# Nanobody variants against a DUF3263 domain-containing protein

Target, a DUF3263 domain-containing protein from Ilumatobacteraceae: MLSERHAAMLDFERSWWSNEEPRDQVVRARFQCSPENYQAELAAVLDDPAAMEHDPLVVRRLKRLRLRARQARIDGNVSAGSGEGVQA

Starting nanobody, numbered sequentially along the chain: QVQLVETGGGLVQAGGSLRLSCVASGGTGSIDIMGWFRQAPGKERDFVAGIVIDNEEPYYQDSVKGRFTISRDNAKNTVYLQMNSLKPEDTAVYYCKAVFYPEGSPLGVLEVWGRGTLVTVSS

Predicted structure:
């Protein structure tokens, strides 16, 4: 079962970008953890099968983005600050 | 070093239409979401519309739903905001925003803003 906290994290990921407030400030205030710890916890949430039941669209989006980020690292460190910019 | 450039702003009469464009360059392969915010004189910058790049799912502020349409082209480097039935209340500087995840960052998320394009809707 997805915890109340983890459900709130997925709900935040669905809508956070549509607010003017900086993401890191909201993460610290709402989830009471560092952005680094938040990202680690979110990664574990994405791999929990209950997350897909809660919000399949957000989970699929974030898993796809995580996969693309991993691929950019494999393609050779050309993505400092941006993913695949040299490939356009 | 994602960079965003907005174009398409201008002066238009109420009831008219404009189409804004935002061109992204430099590291665009990891962009998750692109969208539009606006800032009227003396007000905070507010969300207008956004689009998830991979599946093109659109999101709209309620006040513009049905009047504005966000879309992107096949190249994935440009998003558009078609603004119809414009009202004087839509007058603002319109900013493009991109959200992306750079390689190697444990924080994982960067937000980039364009310089903005002015839209003036006269009554």
């Amino acid at each position: 079962m997805l915890s109340e906290r983890h459900a709130a994290m997925l709900d935040f990921e669905r809508s956070w970008w549509s607010n003017e407030e900086p993401r890191d400030q909201v993460v610290r205030a709402r989830f009471q953890c560092s952005p680094e710890n938040y990202q680690a916890e979110l990664a574990a949430v994405l791999d929990d099968p209950a997350a897909m039941e809660h919000d399949p669209l957000v989970v699929r989006r974030l898993k796809r983005l995580r996969l693309r980020a991993r691929q950019a690292r494999i393609d050779g460190n050309v993505s400092a600050g941006s993913g695949e910019g040299v490939q356009a | 070093q994602v960079q965003l450039v907005e174009t398409g702003g201008g002066l238009v009469q109420a009831g008219g239409s404009l189409r804004l464009s935002c061109v992204a360059s430099g590291g665009t392969g990891s962009i998750d979401i692109m969208g539009w915010f606006r800032q009227a004189p003396g007000k905070e910058r507010d969300f207008v519309a956004g689009i998830v790049i991979d599946n093109e799912e659109p999101y709209y502020q309620d006040s513009v739903k049905g009047r504005f349409t966000i879309s992107r082209d096949n190249a994935k480097n440009t998003v558009y905001l078609q603004m119809n039935s414009l009202k004087p209340e839509d007058t603002a500087v319109y900013y493009c925003k991109a959200v992306f995840y750079p390689e190697g960052s444990p924080l994982g998320v960067l937000e980039v803003w364009g310089r903005g394009t002015l839209v003036t809707v006269s009554s």

All structures and binding outcomes here were predicted by computer, and none was measured.

## Isoleucine 33 to valine

Changing the binder's isoleucine 33 to valine, in CDR1, was predicted to boost binding. Both side chains packed against target Trp17, but the binder shifted position and its Ser30 came to rest against target Arg68. The smaller side chain may have let the loop settle while preserving the hydrophobic contact. This variant became the baseline.

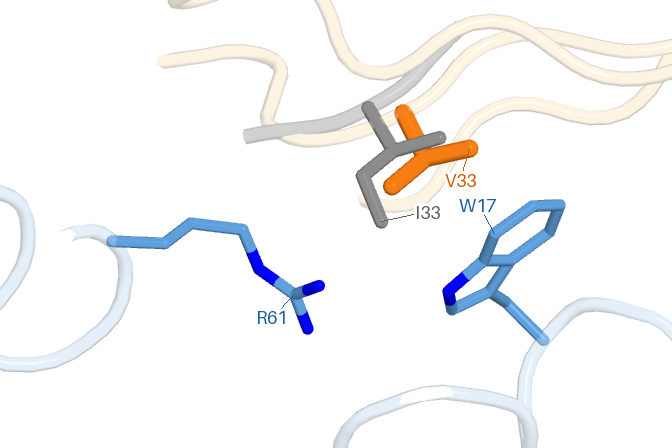
Isoleucine 33 to valine near target Trp17 and Arg61, with the old side chain gray, the new one orange and target residues blue. The close-ups each come from a single predicted structure, whose polar contacts are dashed; the discussion ignores those that don't recur across predictions.

## Tyrosine 59 to phenylalanine

The change of tyrosine 59 to phenylalanine, in CDR2, scored below the baseline and was dropped. Tyr59 had lain against target Trp17, whereas the variant could not be placed reliably on the target. Only a hydroxyl was removed, which suggested that this group mattered, although the contacts did not show why.

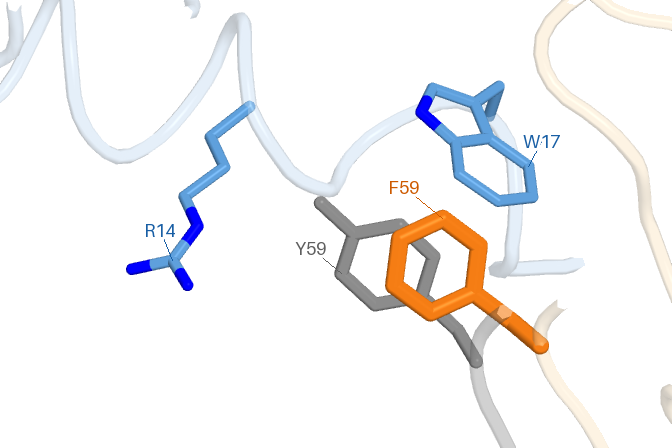
Tyrosine 59 to phenylalanine, with target Arg14 and Trp17.

## Valine 109 to aspartate

With valine 109 changed to aspartate in CDR3, the model judged binding less likely. Valine had packed against target Trp16 and Arg23, while aspartate kept no consistent contact, probably because a carboxylate suited this nonpolar site poorly. The binder moved, gaining contacts through its Tyr101 and Pro102 but losing others, including the hydrogen bond from its Glu111 to the backbone of target Arg23. Valine was retained.

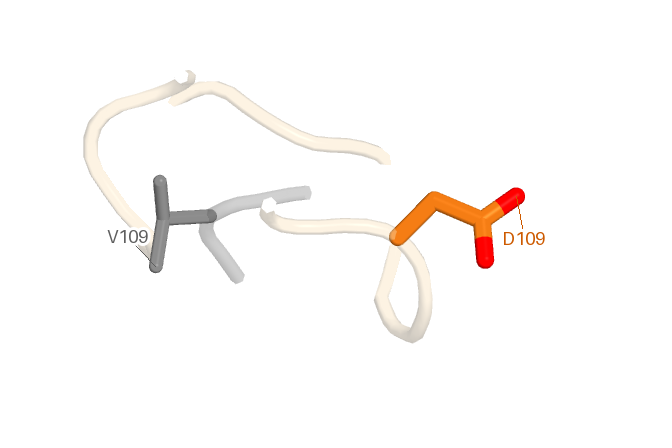
Valine 109 to aspartate, with the old binder laid onto the new pose and no target residue close enough to draw.

## Serine 30 to tryptophan, valine 33 to tryptophan and aspartate 54 to glutamate

Serine 30 to tryptophan and valine 33 to tryptophan in CDR1, combined with aspartate 54 to glutamate in CDR2, scored below the baseline. The original residues had engaged target Arg68 (hydrogen bond), Trp17 (packing) and Arg64 (salt bridge), respectively. No dependable arrangement of the complex emerged for the variant. The bulky indoles may have crowded the interface, but no change was isolated, and none was kept.

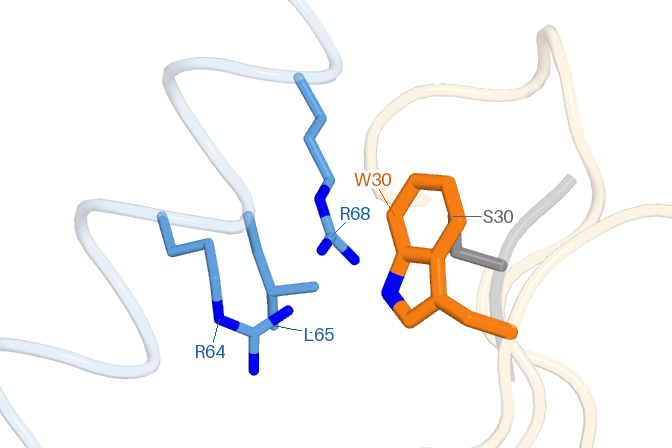
Serine 30 to tryptophan, with target Arg64, Leu65 and Arg68.

## Valine 99 to isoleucine

Changing valine 99 to isoleucine, in CDR3, left predicted binding about level. Valine had packed against target Trp16, and isoleucine reached Trp17 as well, while binder Ser30 lost its packing against target Arg68. The site apparently tolerated an extra carbon without net benefit, and the baseline stood.

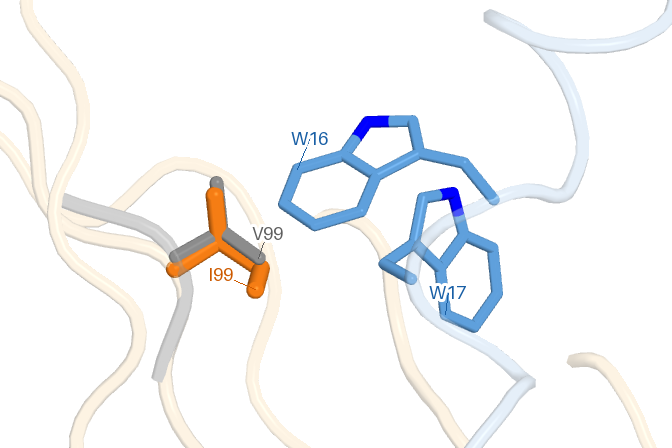
Valine 99 to isoleucine, with target Trp16 and Trp17.

## Isoleucine 31 to leucine, aspartate 54 to glutamate and asparagine 55 to phenylalanine

A variant combining isoleucine 31 to leucine in CDR1 with aspartate 54 to glutamate and asparagine 55 to phenylalanine in CDR2 scored above the baseline. Leu31 only grazed target Leu65, where isoleucine had made no lasting contact. The longer Glu54 kept the salt bridge to target Arg64 and added one to Arg68. Asn55 had merely brushed target Leu57, whereas Phe55 packed against both Leu57 and Arg61. Binder Leu107 lost its packing against target Gln39. Better charge pairing and greater nonpolar coverage were both plausible causes and could not be separated. All three changes were carried forward.

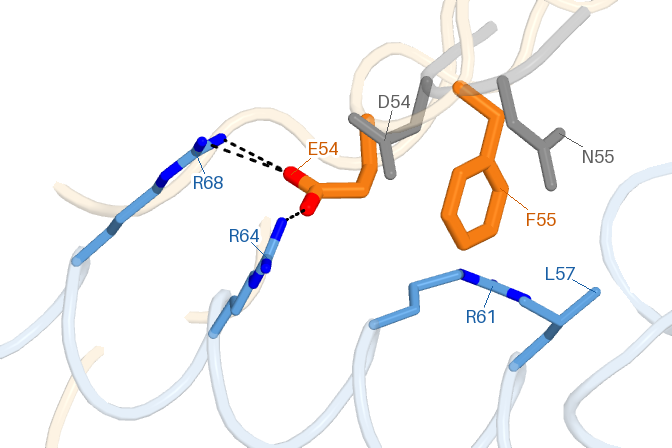
Aspartate 54 to glutamate and asparagine 55 to phenylalanine, with target Leu57, Arg61, Arg64 and Arg68.

## Serine 30 to threonine

The change of serine 30 to threonine, in CDR1, scored about the same as the baseline. Serine had hydrogen-bonded to the backbone of target Leu65 and Ala69 and packed against Arg68 and Ala69. Threonine instead packed against Leu65, and binder Lys97 gained a hydrogen bond to the backbone of target Asn19. These exchanges seemed to balance, and serine stayed.

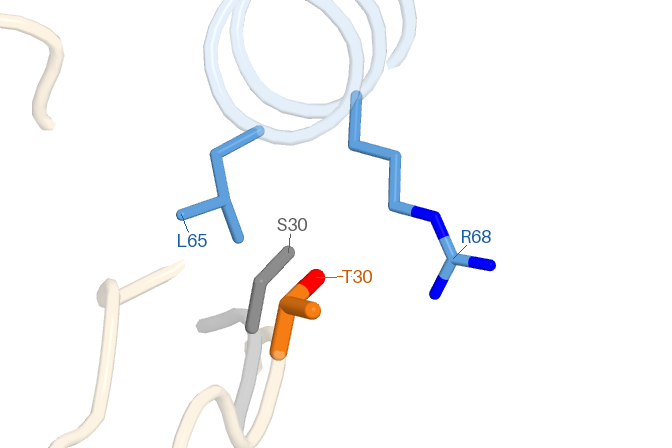
Serine 30 to threonine, with target Leu65 and Arg68 and the old binder laid onto the new pose.

## Glutamate 111 to asparagine

Changing glutamate 111 to asparagine, in CDR3, was predicted to diminish binding sharply. Both residues packed against target Trp16, but only glutamate hydrogen-bonded to the backbone of target Arg23. The shorter, neutral side chain probably lacked the reach or charge for that bond. New packing between binder Val52 and target Arg61 did not compensate, and the change was discarded.

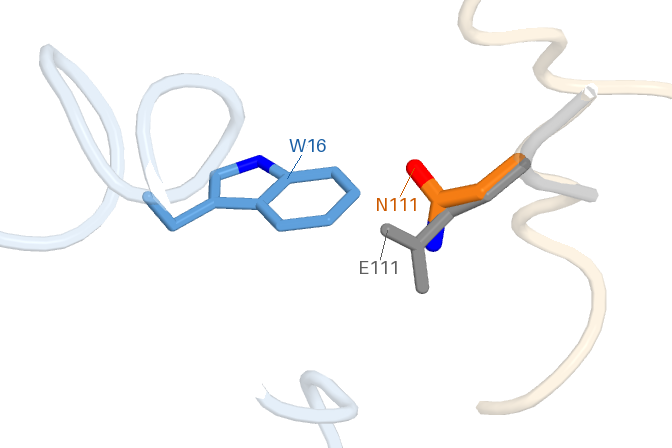
Glutamate 111 to asparagine, with target Trp16.

## Valine 99 to phenylalanine

The variant with valine 99 changed to phenylalanine scored far below the baseline and was set aside. The ring still packed against target Trp16, as valine had, while binder Phe55 lost its contact with target Arg61. Since isoleucine had been tolerated, the aromatic ring may have been too large for this CDR3 site, though the contacts alone did not explain so large a drop.

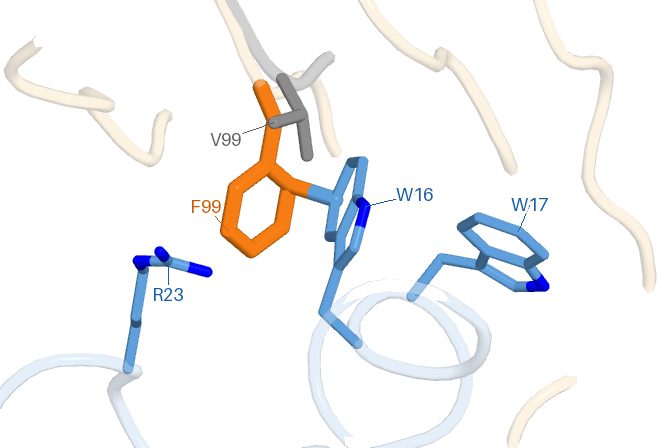
Valine 99 to phenylalanine, with target Trp16, Trp17 and Arg23.

## Glycine 108 to tyrosine

By the model, changing glycine 108 to tyrosine in CDR3 made the nanobody more likely to bind. Glycine had no persistent contact, and tyrosine only skimmed target Gln39. However, neighboring binder Leu107 now packed against target Leu42 and Ala43, and binder Lys97 hydrogen-bonded to the backbone of target Asn19. The benefit may therefore have been indirect, with the loss of a flexible glycine favoring a better loop shape. Tyr108 joined the baseline.

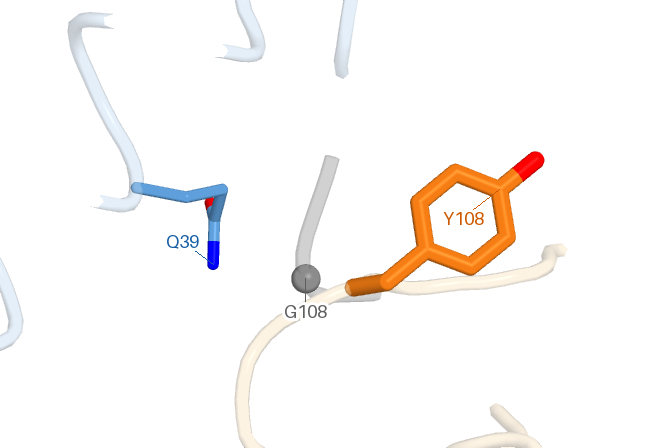
Glycine 108 to tyrosine, with target Gln39.

## Valine 109 to threonine

Changing valine 109 to threonine was predicted to diminish binding. Threonine kept valine's packing against target Arg23 but not against Trp16, and binder Glu111 lost contact with target Pro22. The two side chains are similar in shape, so this result, like that for aspartate, suggested that polarity was unfavorable here. The baseline was unchanged.

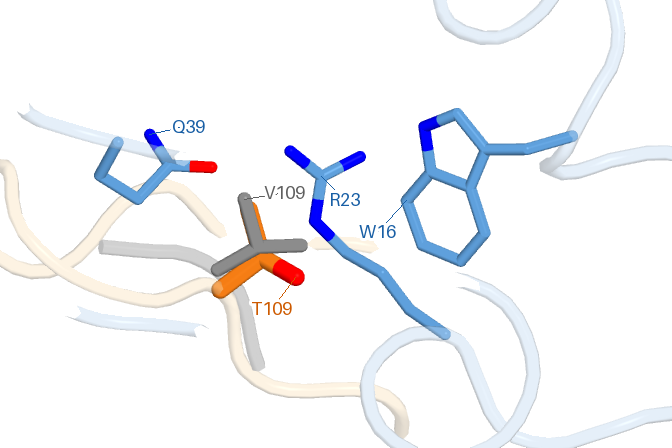
Valine 109 to threonine, with target Trp16, Arg23 and Gln39.

## Serine 30 to threonine, glutamate 103 to serine and serine 105 to leucine

Serine 30 to threonine in CDR1, together with glutamate 103 to serine and serine 105 to leucine in CDR3, scored far above the baseline. Thr30 packed against target Leu65, which serine had only grazed in this baseline. Ser103 traded glutamate's packing against target Ala72 for glancing contacts with Ala69, Ala72 and Val78, and Leu105, like the serine before it, only brushed target Ala69.

The binder also repositioned. Its Gly104 formed a backbone-to-backbone hydrogen bond with target Ala69, and its Pro106 packed against target Arg70 and hydrogen-bonded through its backbone to Gln39. Binder Glu54 gave up its salt bridge to target Arg68, and binder Leu107 lost its contacts with target Gln39 and Leu42. Thr30 alone had been neutral in an earlier baseline, so a reseating of CDR3 was the likelier explanation, although no single change could be credited. All three were adopted.

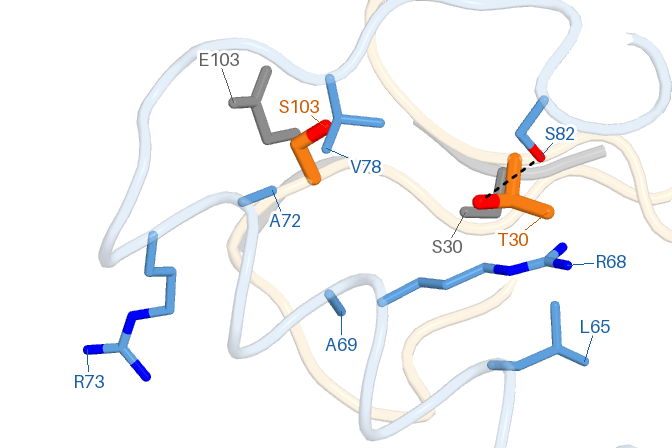
Serine 30 to threonine and glutamate 103 to serine, with target Leu65, Arg68, Ala69, Ala72, Arg73, Val78 and Ser82.

## Glycine 29 to tyrosine

With glycine 29 changed to tyrosine in CDR1, the model rated binding much less likely. Glycine had lightly touched target Ala80, and tyrosine did no more at Gly81. Meanwhile, binder Gly104 lost its hydrogen bond to target Ala69, and binder Pro106 lost its packing against target Ala69 and Arg70. Added bulk or reduced flexibility in CDR1 may have disturbed the seating of CDR3. Glycine was kept.

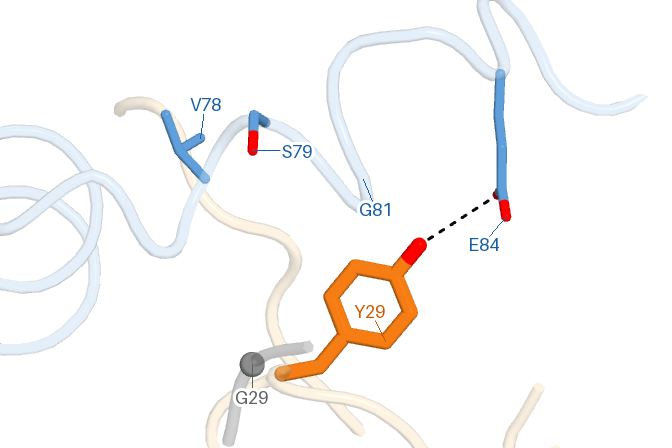
Glycine 29 to tyrosine, with target Val78, Ser79, Gly81 and Glu84.

## Valine 52 to isoleucine, glutamate 56 to aspartate and valine 109 to threonine

Combining valine 52 to isoleucine and glutamate 56 to aspartate in CDR2 with valine 109 to threonine in CDR3 was predicted to diminish binding greatly. The changed residues kept their roles: binder position 52 packed against target Trp17, position 56 made no stable contact, and position 109 packed against target Trp16 and Arg23. The binder shifted, its Pro106 exchanging target Arg70 for Arg66 and its Glu111 no longer packing against target Arg23. Thr109 probably contributed, given its earlier result, but the contacts did not account for the size of the loss. The variant was dropped.

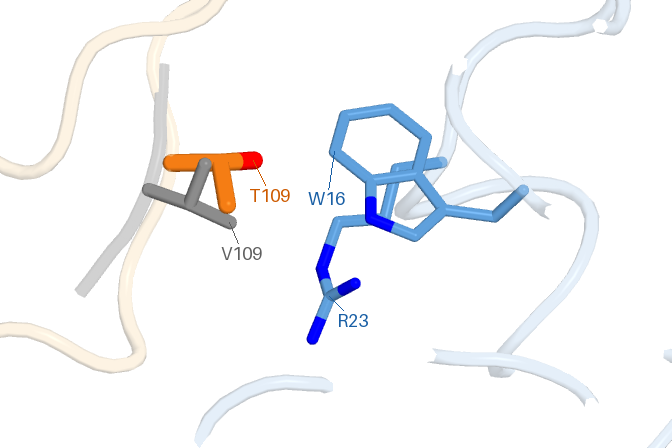
Valine 109 to threonine, with target Trp16 and Arg23.

## Tyrosine 101 to valine

The change of tyrosine 101 to valine, in CDR3, scored below the baseline and was not kept. Valine still packed against target Leu65, but binder Pro106 lost its contacts with target Gln39 and Arg70, and binder Glu111 its packing against target Arg23. The larger aromatic side chain may have braced the loop as well as covering Leu65.

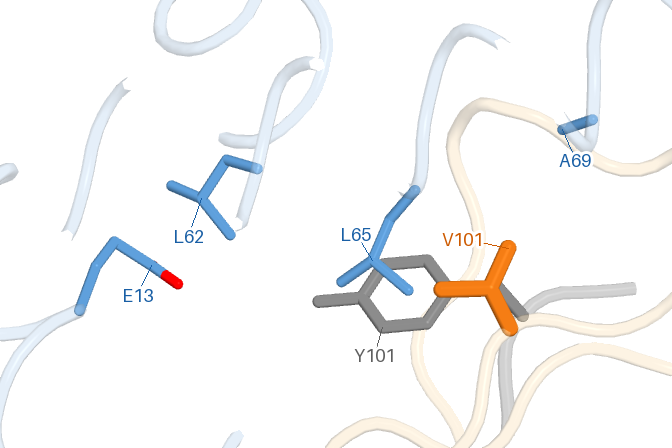
Tyrosine 101 to valine, with target Glu13, Leu62, Leu65 and Ala69.

## Glycine 29 to tyrosine, valine 52 to isoleucine and valine 109 to threonine

A variant carrying glycine 29 to tyrosine, valine 52 to isoleucine and valine 109 to threonine was much less likely to bind, by the model. Tyr29 made no sustained contact, Ile52 added target Arg61 to its packing against Trp17, and Thr109 remained against target Trp16 and Arg23. Binder Glu54 regained its salt bridge to target Arg68, but binder Thr30 left target Leu65, and binder Gly104 and Pro106 lost their contacts with target Ala69. Tyr29 and Thr109 had each been unfavorable alone, so the effect of Ile52 remained unknown. The baseline was retained.

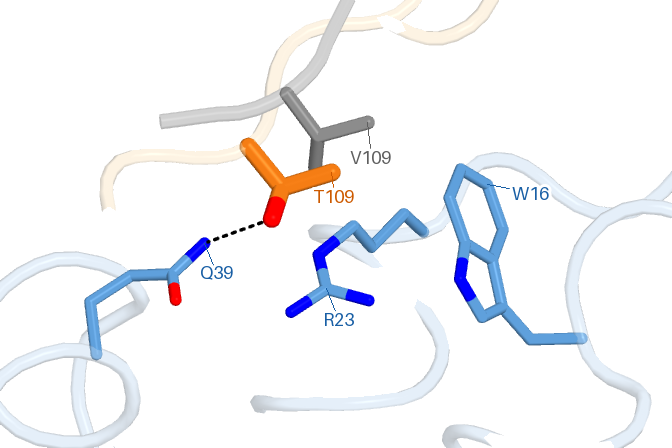
Valine 109 to threonine, with target Trp16, Arg23 and Gln39.

## The final design

The best design overall scored far above the starting nanobody and had a confidently predicted interface. It differed from the start at Thr30, Leu31, Val33, Glu54, Phe55, Ser103, Leu105 and Tyr108.

Final sequence: QVQLVETGGGLVQAGGSLRLSCVASGGTGTLDVMGWFRQAPGKERDFVAGIVIEFEEPYYQDSVKGRFTISRDNAKNTVYLQMNSLKPEDTAVYYCKAVFYPSGLPLYVLEVWGRGTLVTVSS

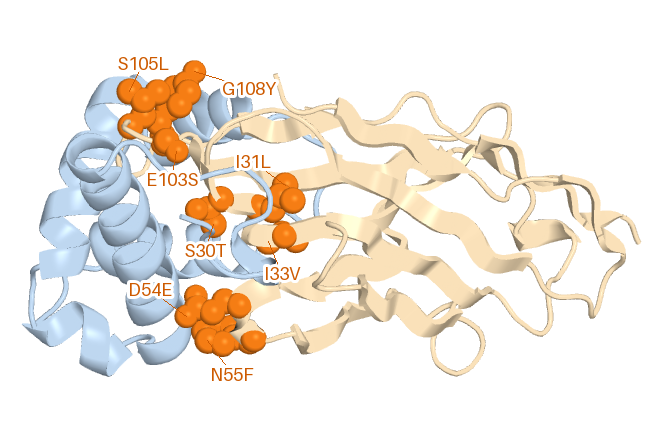
The final complex, with the target pale blue, the binder pale orange and side chains that differ from the start as orange spheres.

## What the predictions favored

On the target loop from Trp16 to Pro22 and the adjoining Arg23, the predictions favored close nonpolar packing with polar anchors. Target Trp17 was covered by binder Val33, Phe47, Val52 and Tyr59, and target Trp16 by binder Val99, Val109 and Glu111. Small aliphatic side chains suited binder positions 33, 99 and 109, and tyrosine was preferred to phenylalanine at 59. Binder Glu111 and Lys97 hydrogen-bonded to the target backbone, while framework Phe37 and Arg45 met target Glu20, the latter through a salt bridge.

Along the target's helical stretch from Leu57 to Arg73, the modelled interface paired acids with arginines and nonpolar groups with leucines. Binder Asp32 and Glu54 formed salt bridges to target Arg61 and Arg64, binder Phe55 covered target Leu57, and binder Thr30 and Tyr101 covered target Leu65. The predictions also favored a CDR3 shape that placed binder Gly104 and Pro106 against target Ala69 and binder Leu107 against target Ala43, Leu46 and Arg66, with tyrosine rather than glycine at 108.

Changes to avoid in the binder, according to the predictions, were polar residues at 109, phenylalanine at 99 or 59, asparagine at 111, valine at 101 and tyrosine at 29. The variant with tryptophans at both 30 and 33 also argued, less conclusively, against bulk in CDR1.